The target was a HIT domain-containing protein from Pseudomonadota. Its binding site lay along the largely hydrophobic face of a helix and extended to a neighbouring strand and loop and to the end of the chain.

Target sequence: MNGFVLDPRLENDSTSIMVTGLCDLRLSRDARWPWLILVPRRAGITEIFELTPLDQVLLAFETELTATALNQITGAAKINIGALGNIVRQLHVHVIARFEGDANWPGPVWGFGRAEPYEDAKRDEFIAKLREALSS

The binder was a 118-residue nanobody that began as: QVQLVESGGGMVQPGGSLRLSCAASGFTFSKSLLSWVRRAPGKGPEWVSTISSRGNSRNYADSVKGRFTISRDNAKNTLYLQMNSLKPEDTALYYCAAFMFTGPDPHWGQGTQVTVSS

A model of the two together, with the target as the first chain:
């Protein structure tokens, strides 16, 4: 562990799914969309270009596999991917399943409305499906 | 069990070419990210090149851009490195590495020696 500490706001706003080769992979607590977050476990990193070239390629690799699993599990119409760090500066990449007619469709999830919590059982079931699909 | 076996190394004069191969078994090759890493005498490991699981994205260290080409054949479970315009500073033990989604540690081969000298 190279001094990496997960930002408390990411900890508060998400639940751990698993640790990958590069990332702490998490599920947003906002149940309005199936919303995953990849947090590269590198201390002091706020921007993609601060990662080593190999880590940049690893992040892309893990993002692709995460997006593929999310799409297969949810049957999403689209996957939205982005990194916004104006408030939480620690580098994190969002991977979000979108459906026609979902909340704020076709607009982005950021800044829209208020988060709605998962029921605990539904959250845990979804996490288990993701862990199974991404573990091989 | 996971195996990665490099071959194709040897001694070559400056300006020469070599083609390295890495034969893989014991894991789902087509789902792995693959890299070449080299270790020169007295130096730590240096990343050389990485290729995506489908082969559609390729990245190189600045020191080898334009001279080295990474490729993969998923049907044969083999990774390649074509090395052209070789320089003495390319002398190193070359390893292939396979990265899987679920593990923090890559799988490594034993390496193949490349020596560039007149």
């Amino acid at each position: 562990m190279n001094g990496f500490v997960l930002d408390p706001r990411l900890e508060n706003d998400s639940t751990s799914i698993m640790v990958t080769g590069l990332c702490d992979l998490r599920l947003s607590r906002d149940a309005r969309w199936p919303w995953l977050i990849l947090v590269p476990r590198r201390a002091g990193i706020t921007e993609i270009f601060e990662l080593t070239p190999l880590d940049q390629v690893l992040l892309a690799f893990e993002t692709e596999l995460t997006a593929t699993a999310l799409n297969q599990i949810t049957g999403a119409a689209k996957i939205n991917i982005g990194a916004l760090g104006n408030i939480v500066r620690q580098l994190h990449v969002h991977v979000i399943a979108r459906f026609e007619g979902d909340a704020n469709w076709p607009g982005p999830v950021w800044g829209f409305g208020r988060a709605e919590p998962y029921e605990d059982a539904k959250r845990d079931e979804f996490i288990a499906k993701l862990r199974e699909a991404l573990s091989s | 069990q996971v195996q990665l076996v490099e071959s194709g190394g040897g001694m070559v004069q400056p300006g020469g070419s070599l083609r390295l191969s890495c034969a893989a078994s014991g894991f789902t090759f087509s789902k792995s990210l693959l890299s070449w890493v080299r270790r020169a005498p007295g130096k730590g490991p240096e990343w050389v090149s990485t290729i995506s699981s489908r082969g559609n994205s390729r990245n190189y260290a600045d020191s080898v851009k334009g001279r080295f080409t990474i490729s993969r054949d998923n049907a044969k479970n083999t990774l390649y490195l074509q090395m052209n315009s070789l320089k003495p500073e390319d002398t190193a033990l070359y390893y292939c590495a396979a990265f899987m989604f679920t593990g923090p540690d890559p799988h490594w081969g034993q390496g193949t020696q490349v020596t560039v000298s007149s």

Numbering is sequential along each chain and follows no antibody scheme. All structures and binding effects described here, however plausible, were computed rather than measured.

At the outset, the nanobody's Leu33 (CDR1), Trp47 (framework), Thr50 and Asn59 (CDR2) and Phe99 (CDR3) together covered the target's Pro53, Leu54, Val57, Leu58 and Phe61. Arg54 of CDR2 formed a salt bridge with target Glu64, and Phe101 of CDR3 reached between helix and strand. Each mutant was made from, and compared with, the best design so far, called the template.

The first mutation, G103D, replaced a CDR3 glycine that only grazed the target's Gly21. There was reason to expect that it made binding neither stronger nor weaker, and it was not kept. Asp103 formed a backbone hydrogen bond with Gly21, and the binder's Lys31 engaged the target's terminal Ser136, but these additions brought no evident advantage.

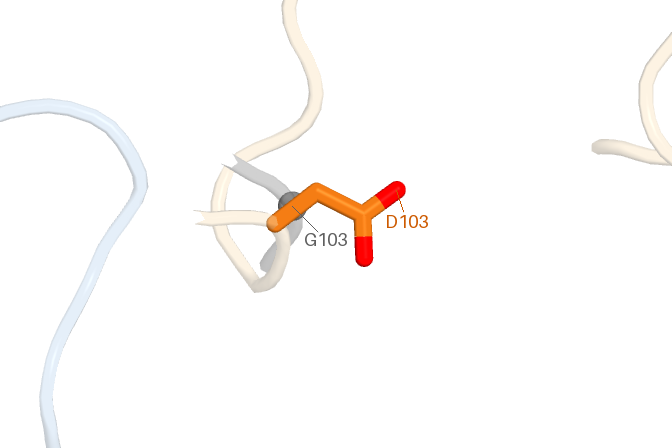
The G103D site, with no target residue near enough to draw; close-ups show the old side chain in gray, the new in orange and target residues in blue. Each close-up shows one of several predicted models, with close polar atoms joined by dashes; a bond that most other predictions lack is treated as absent in the text.

S53R lengthened a CDR2 serine that scarcely reached the target's Glu64. This variant was predicted to bind more tightly than the template, and took its place. Arg53 lay against target Phe61 and Leu65 and formed a salt bridge with Glu64. Arginine probably suited the spot because its aliphatic stem could cover hydrophobic surface beyond a serine's reach while its charged tip met the acid.

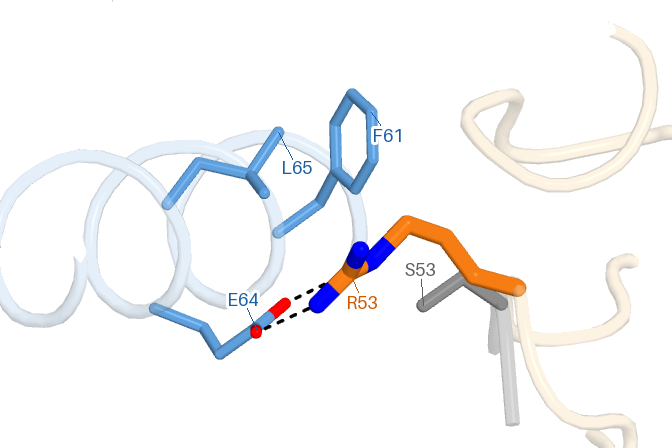
S53R beside the target's Phe61, Glu64 and Leu65.

R54D, N56G and G103E came together. In the new template, neither Arg54 nor Asn56 of CDR2 had a lasting contact, while Gly103 shared a backbone hydrogen bond with target Gly21. In predicted binding the set matched the template, which was retained. Asp54 and Gly56 stayed clear of the target, and Glu103 merely brushed Gly21. Charge reversal at position 54 may have been tolerated because Arg53 had taken over the pairing with target Glu64.

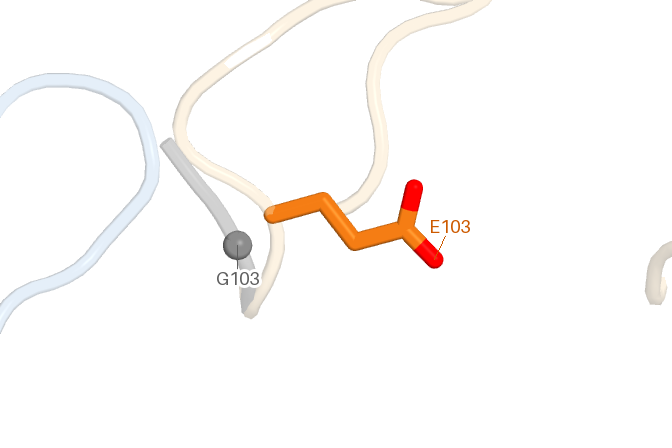
G103E, with no target residue within drawing distance.

R53N and F101N put asparagine at two interface positions. Arg53 had touched the target's Phe61, Glu64 and Leu65; Phe101 had sat among target Met18, Thr20, Glu62, Leu65 and Leu134, its backbone hydrogen-bonded to Gly21. Binding was expected to be far weaker, and the pair was dropped. The mutant could not be placed reliably on the target. Losing a well-surrounded aromatic ring was a likely cause, though the two mutations were not separated.

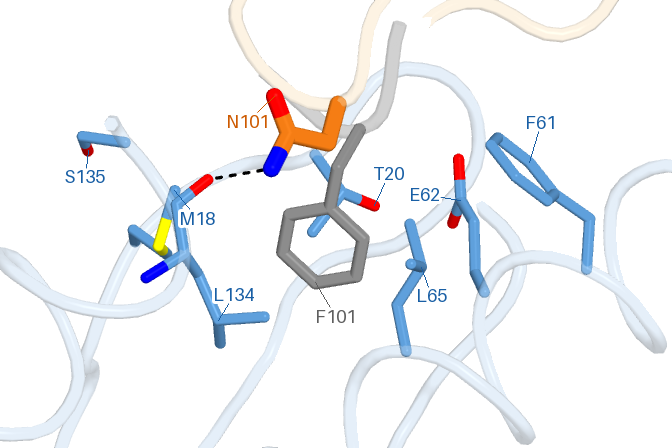
F101N among target residues including Met18, Thr20, Glu62, Leu65 and Leu134.

L33K and F99M altered the residues over the middle of the helix, where Leu33 had met target Val57, Leu58 and Phe61, and Phe99 had met Leu54 and Leu58. The variant was predicted to bind far less tightly than the template and was discarded. No dependable model of the complex emerged. Burying a lysine's charge against nonpolar side chains would be costly, and removal of the ring at position 99 may have added to the loss.

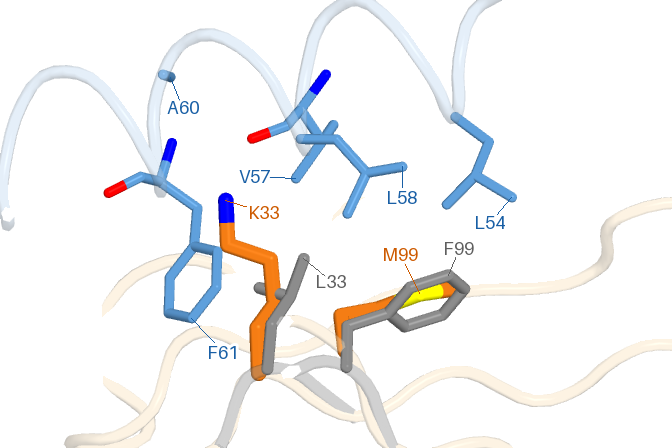
L33K and F99M laid onto the template's pose, with target Leu54, Val57, Leu58, Ala60 and Phe61.

L33F changed the same leucine over Val57, Leu58 and Phe61, and P104T replaced a CDR3 proline that skimmed target Gly21. Set against the template, the pair outperformed it in predicted binding, and both were carried forward. Phe33 contacted target Leu58, Phe61, Glu62 and Leu65, whereas Thr104 had no persistent partner. The binder's Trp47 gained target Val57, and its Thr50 and Ser52 closed on Phe61, although Arg53 gave up both Phe61 and the salt bridge. The larger ring appeared to reseat the nanobody on the helix, but a contribution from P104T could not be excluded.

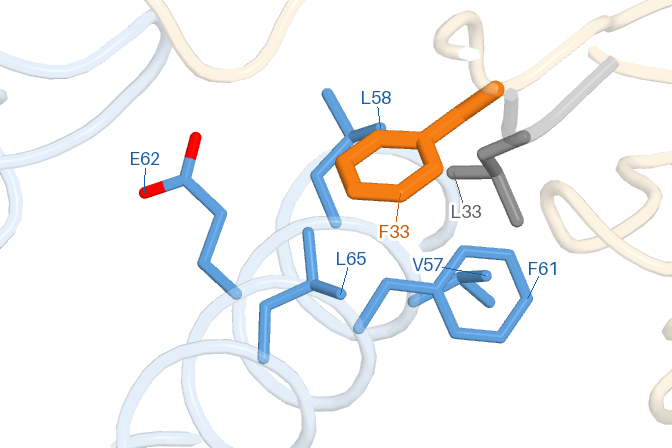
L33F against the target's Val57, Leu58, Phe61, Glu62 and Leu65.

F33I and R53Q replaced that ring, spread over target Leu58, Phe61, Glu62 and Leu65, and an arginine that now touched only Leu65. There was reason to expect much weaker binding, and neither was kept. Gln53 still met Leu65, but Ile33 reached only Leu58 and Phe61. The smaller, β-branched side chain probably covered the helix poorly; the lost positive charge may also have mattered.

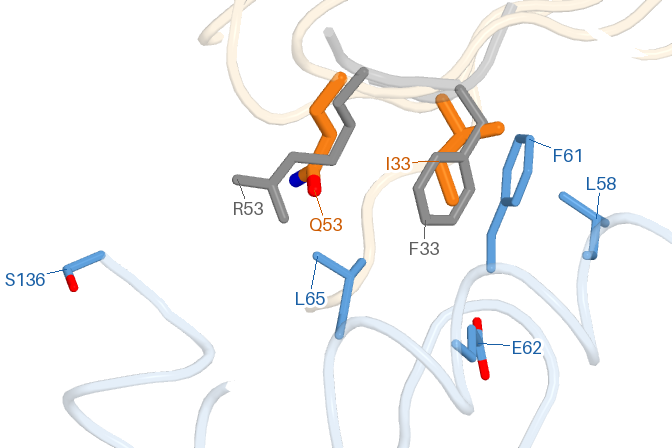
F33I and R53Q with target Leu58, Phe61, Glu62, Leu65 and Ser136.

F33L returned the helix-covering phenylalanine to leucine, while R54D changed an arginine with no stable contact. This mutant was predicted to bind less tightly than the template, which stood. Leu33 resumed its original contacts and Arg53 recovered its salt bridge, but the binder's Trp47, Thr50 and Lys31 lost their packing against target Val57, Phe61 and Ser136, respectively. The packing that accompanied Phe33 seemed to be worth more than the ion pair.

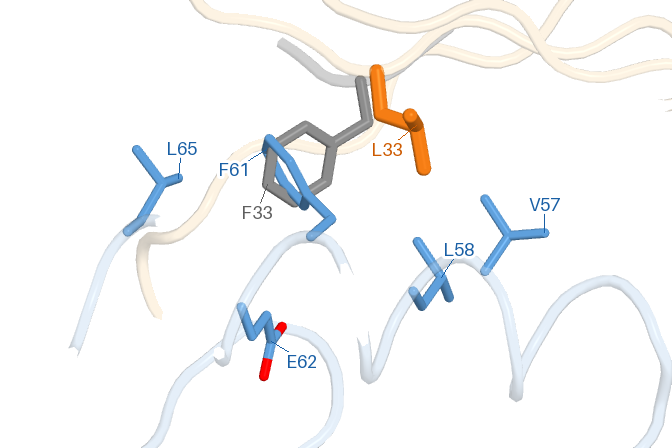
F33L over target Val57, Leu58, Phe61, Glu62 and Leu65.

F33L was then combined with R53Q and N59S, at residues that had rested on the target's Leu65 and Val57, respectively. In computed binding the set underperformed the template and was left behind. Gln53 shifted to target Phe61, Ser59 hardly reached Val57, and the packing that the binder's Trp47, Thr50 and Ser52 had gained alongside Phe33 disappeared. Three smaller side chains presumably left the helix less well covered.

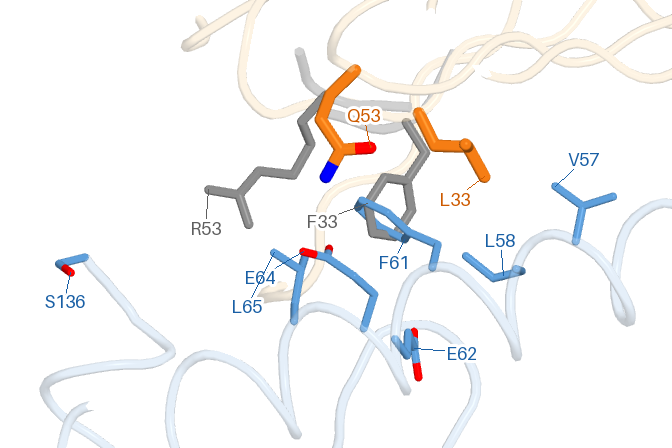
F33L and R53Q with target residues including Val57, Leu58, Phe61, Glu64 and Leu65.

Another mutant joined F33L to M100L and G103L in CDR3, where Met100 had lightly touched target Gly21, and Gly103 had skirted Val19, Thr20 and Gly21. Weaker binding was to be expected, and the template stayed. Both CDR3 leucines made only glancing contacts. Arg53 regained its salt bridge, while Trp47, Thr50 and Ser52 again lost packing on the target helix. Three mutants bearing Leu33 had now fallen short despite keeping Thr104, which pointed to Phe33 as the useful half of the earlier pair.

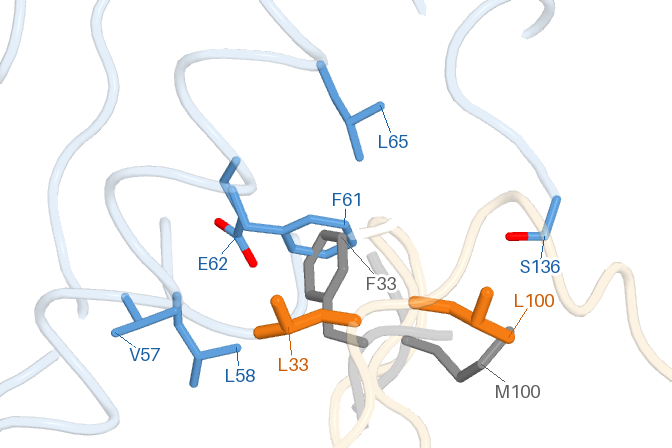
F33L and M100L with target Val57, Leu58, Phe61, Glu62, Leu65 and Ser136.

I51L exchanged a CDR2 isoleucine, in marginal contact with target Phe61, for its isomer. The variant was predicted to bind far less tightly than the template and was rejected. It yielded no trustworthy binding geometry. So slight a contact did not explain the result; the isoleucine may have supported the shape of CDR2, whose adjacent residues lay on Phe61.

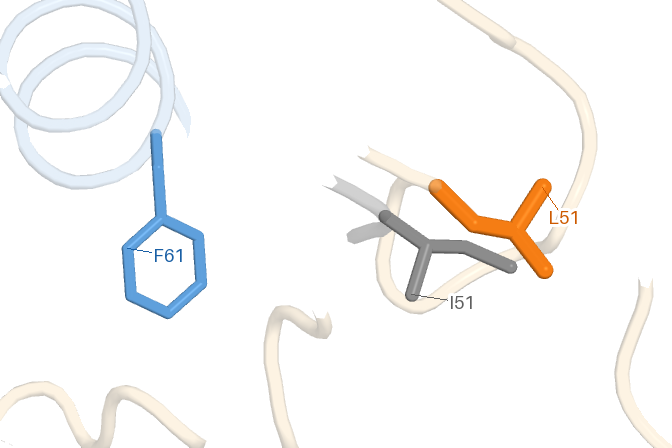
I51L near the target's Phe61.

R53S and M100D replaced the arginine lying on target Leu65 and the methionine at the edge of Gly21. Compared with the template, the pair fell far short in predicted binding and was not adopted. The position of the nanobody became uncertain. Serine undid an earlier gain, and aspartate introduced a charge where a nonpolar side chain had been, so either could have contributed.

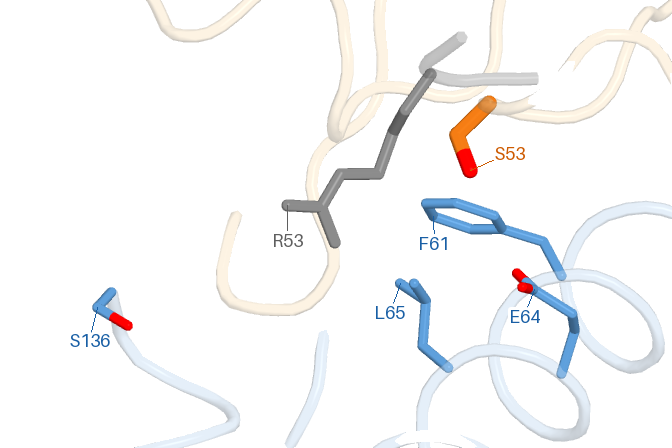
R53S with target Phe61, Glu64, Leu65 and Ser136.

M100L was next made alone, at the methionine that just reached target Gly21. There was reason to expect that it weakened binding greatly, and Met100 was retained. Again no reliable complex was obtained. The flexible, unbranched methionine perhaps helped to arrange its neighbours Phe99 and Phe101. The penalty had been milder in company with F33L and G103L, suggesting that the effects were not simply additive.

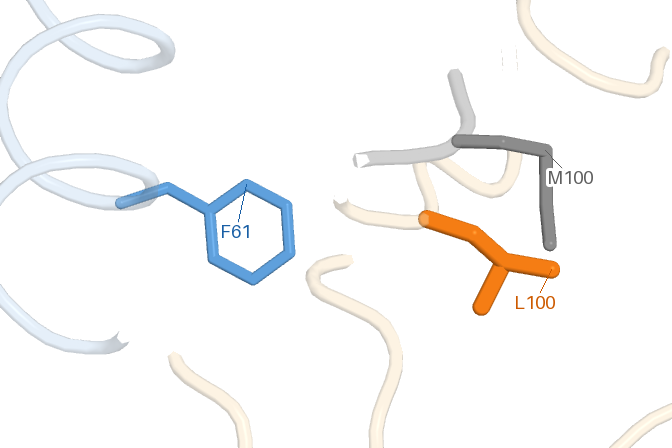
M100L beside target Phe61.

K31N and F99Y acted on opposite ends of the site. Lys31 had lain against the target's Ser136 and hydrogen-bonded to its backbone, and Phe99 had covered target Leu54 and Leu58. The mutant was expected to bind much less tightly than the template and was set aside. Its placement was too uncertain to assign contacts. Asparagine may have been too short to reach the chain end, or the tyrosine hydroxyl ill suited to a leucine surface.

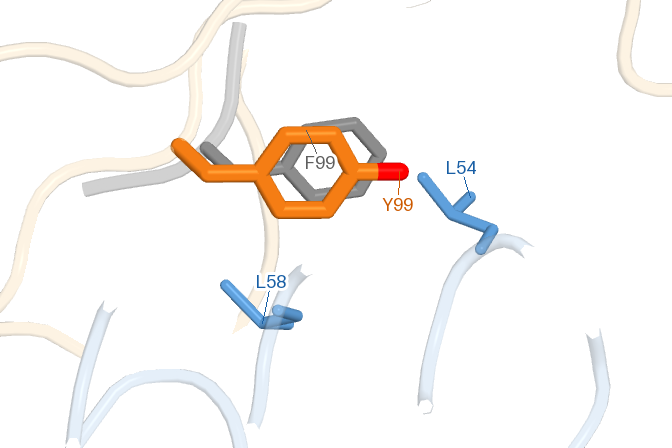
F99Y with the target's Leu54 and Leu58.

S57T, R58K and G103E followed. In CDR2, Ser57 had touched target Phe61 and Arg58 had no regular partner, while Gly103 of CDR3 had grazed target Val19 through Gly21. The set outperformed the template in predicted binding and replaced it. Thr57 remained on Phe61, Lys58 stayed free, Glu103 only brushed the target, and Phe33 lost its contact with target Glu62. Threonine's extra methyl group might have improved the fit against Phe61, but the contacts offered no clear explanation and no mutation was isolated.

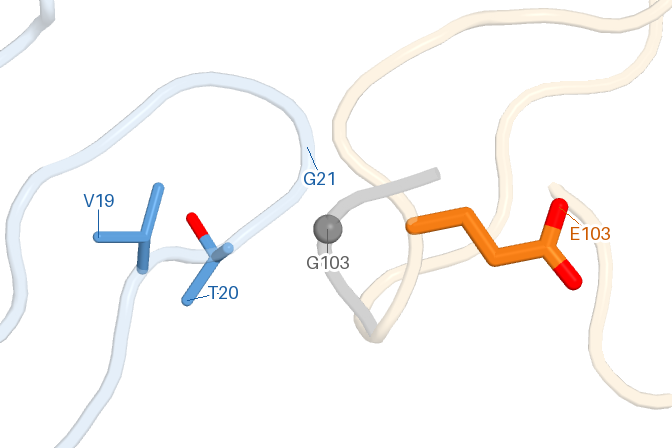
G103E alongside target Val19, Thr20 and Gly21.

M100L was repeated on this new template, in which the methionine still made only faint contact with target Gly21. Much weaker binding was to be expected, and the mutation was dropped. Leu100 had no sustained contact, and the binder's Trp47, Thr50 and Ser52 lost packing on target Val57 and Phe61, although Phe33 gained Val57 and Arg53 paired with Glu64. These remote changes supported the idea that Met100 helped to set how the whole binding face met the helix.

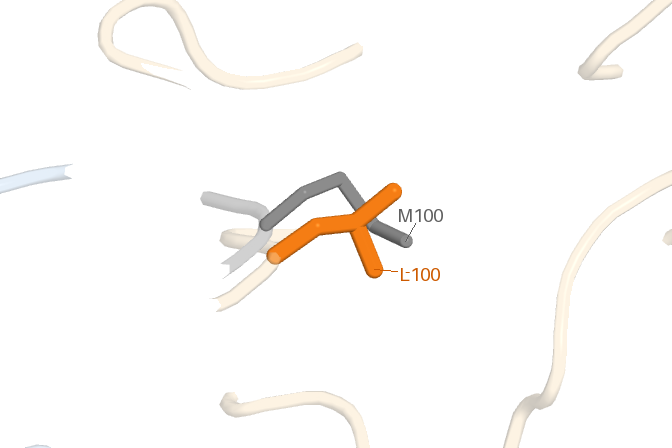
M100L, with no target residue close enough to appear.

S32A in CDR1 and R54N in CDR2 changed two residues that had no steady hold on the target. The variant was predicted to bind more tightly, and it became the template. Neither Ala32 nor Asn54 gained a contact, so the interface did not account for the improvement. An effect on loop conformation or on local charge was possible.

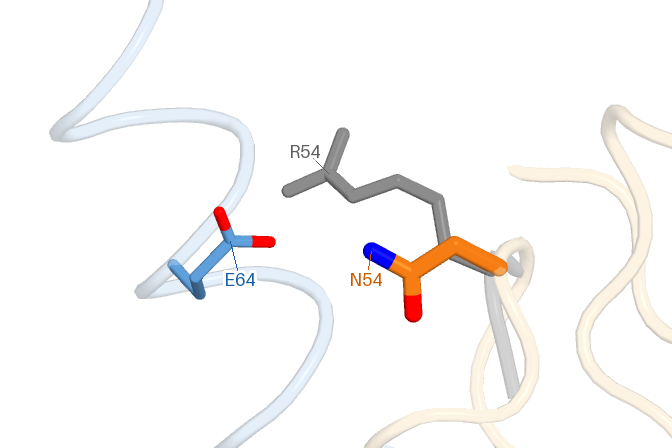
R54N near the target's Glu64.

I51L and R53S were made together, at residues that had grazed target Phe61 and rested on Leu65, respectively. In modelled binding the pair underperformed the template and was not kept. Leu51 still only brushed Phe61, and Ser53 nearly lost Leu65; new contacts from Phe33 to target Glu62 and from Thr104 to target Val19 apparently did not compensate. The direction agreed with earlier results at both positions, although the loss was smaller than for I51L alone on an older template.

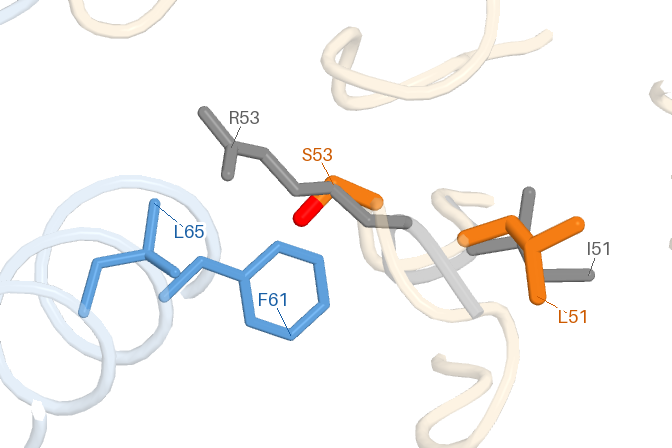
I51L and R53S with target Phe61 and Leu65.

The best design overall was therefore the one completed by S32A and R54N, which also carried L33F, S53R, S57T, R58K, G103E and P104T. It was predicted to bind far better than the starting nanobody, and its interface was modelled with confidence.

Final sequence: QVQLVESGGGMVQPGGSLRLSCAASGFTFSKAFLSWVRRAPGKGPEWVSTISRNGNTKNYADSVKGRFTISRDNAKNTLYLQMNSLKPEDTALYYCAAFMFTETDPHWGQGTQVTVSS

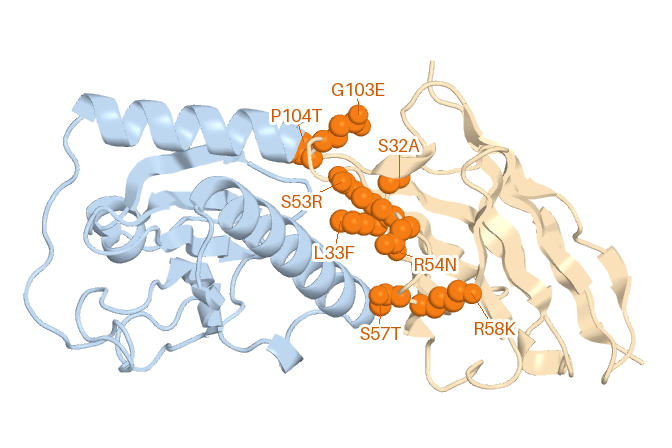
The final complex, with the target in pale blue, the binder in pale orange and side chains that differ from the start as orange spheres.

The predictions favored, above all, broad nonpolar coverage of the target helix from Pro53 to Leu65. Phenylalanine was preferred at binder position 33, over target Leu58, Phe61 and Leu65. Around it, the binder's Trp47 and Phe99 covered the Leu54 end of the helix, and its smaller Thr50, Ser52, Thr57 and Asn59 fitted around Val57 and Phe61. The aromatic Phe101 of CDR3 joined helix to strand and bonded to the backbone of target Gly21. At the rim, long basic side chains were favored, with binder Arg53 on target Leu65 and, on less direct evidence, Lys31 on Ser136. A salt bridge to target Glu64 appeared dispensable, and not worth the sacrifice of packing.

The predictions disfavored smaller or charged residues at binder position 33, shorter ones at 53 and more polar ones at 99 and 101, though most of that evidence came from combined mutations. They also favored leaving Ile51 and Met100 intact: both hardly touched the target, yet even a change to leucine at either one was computed to weaken binding greatly.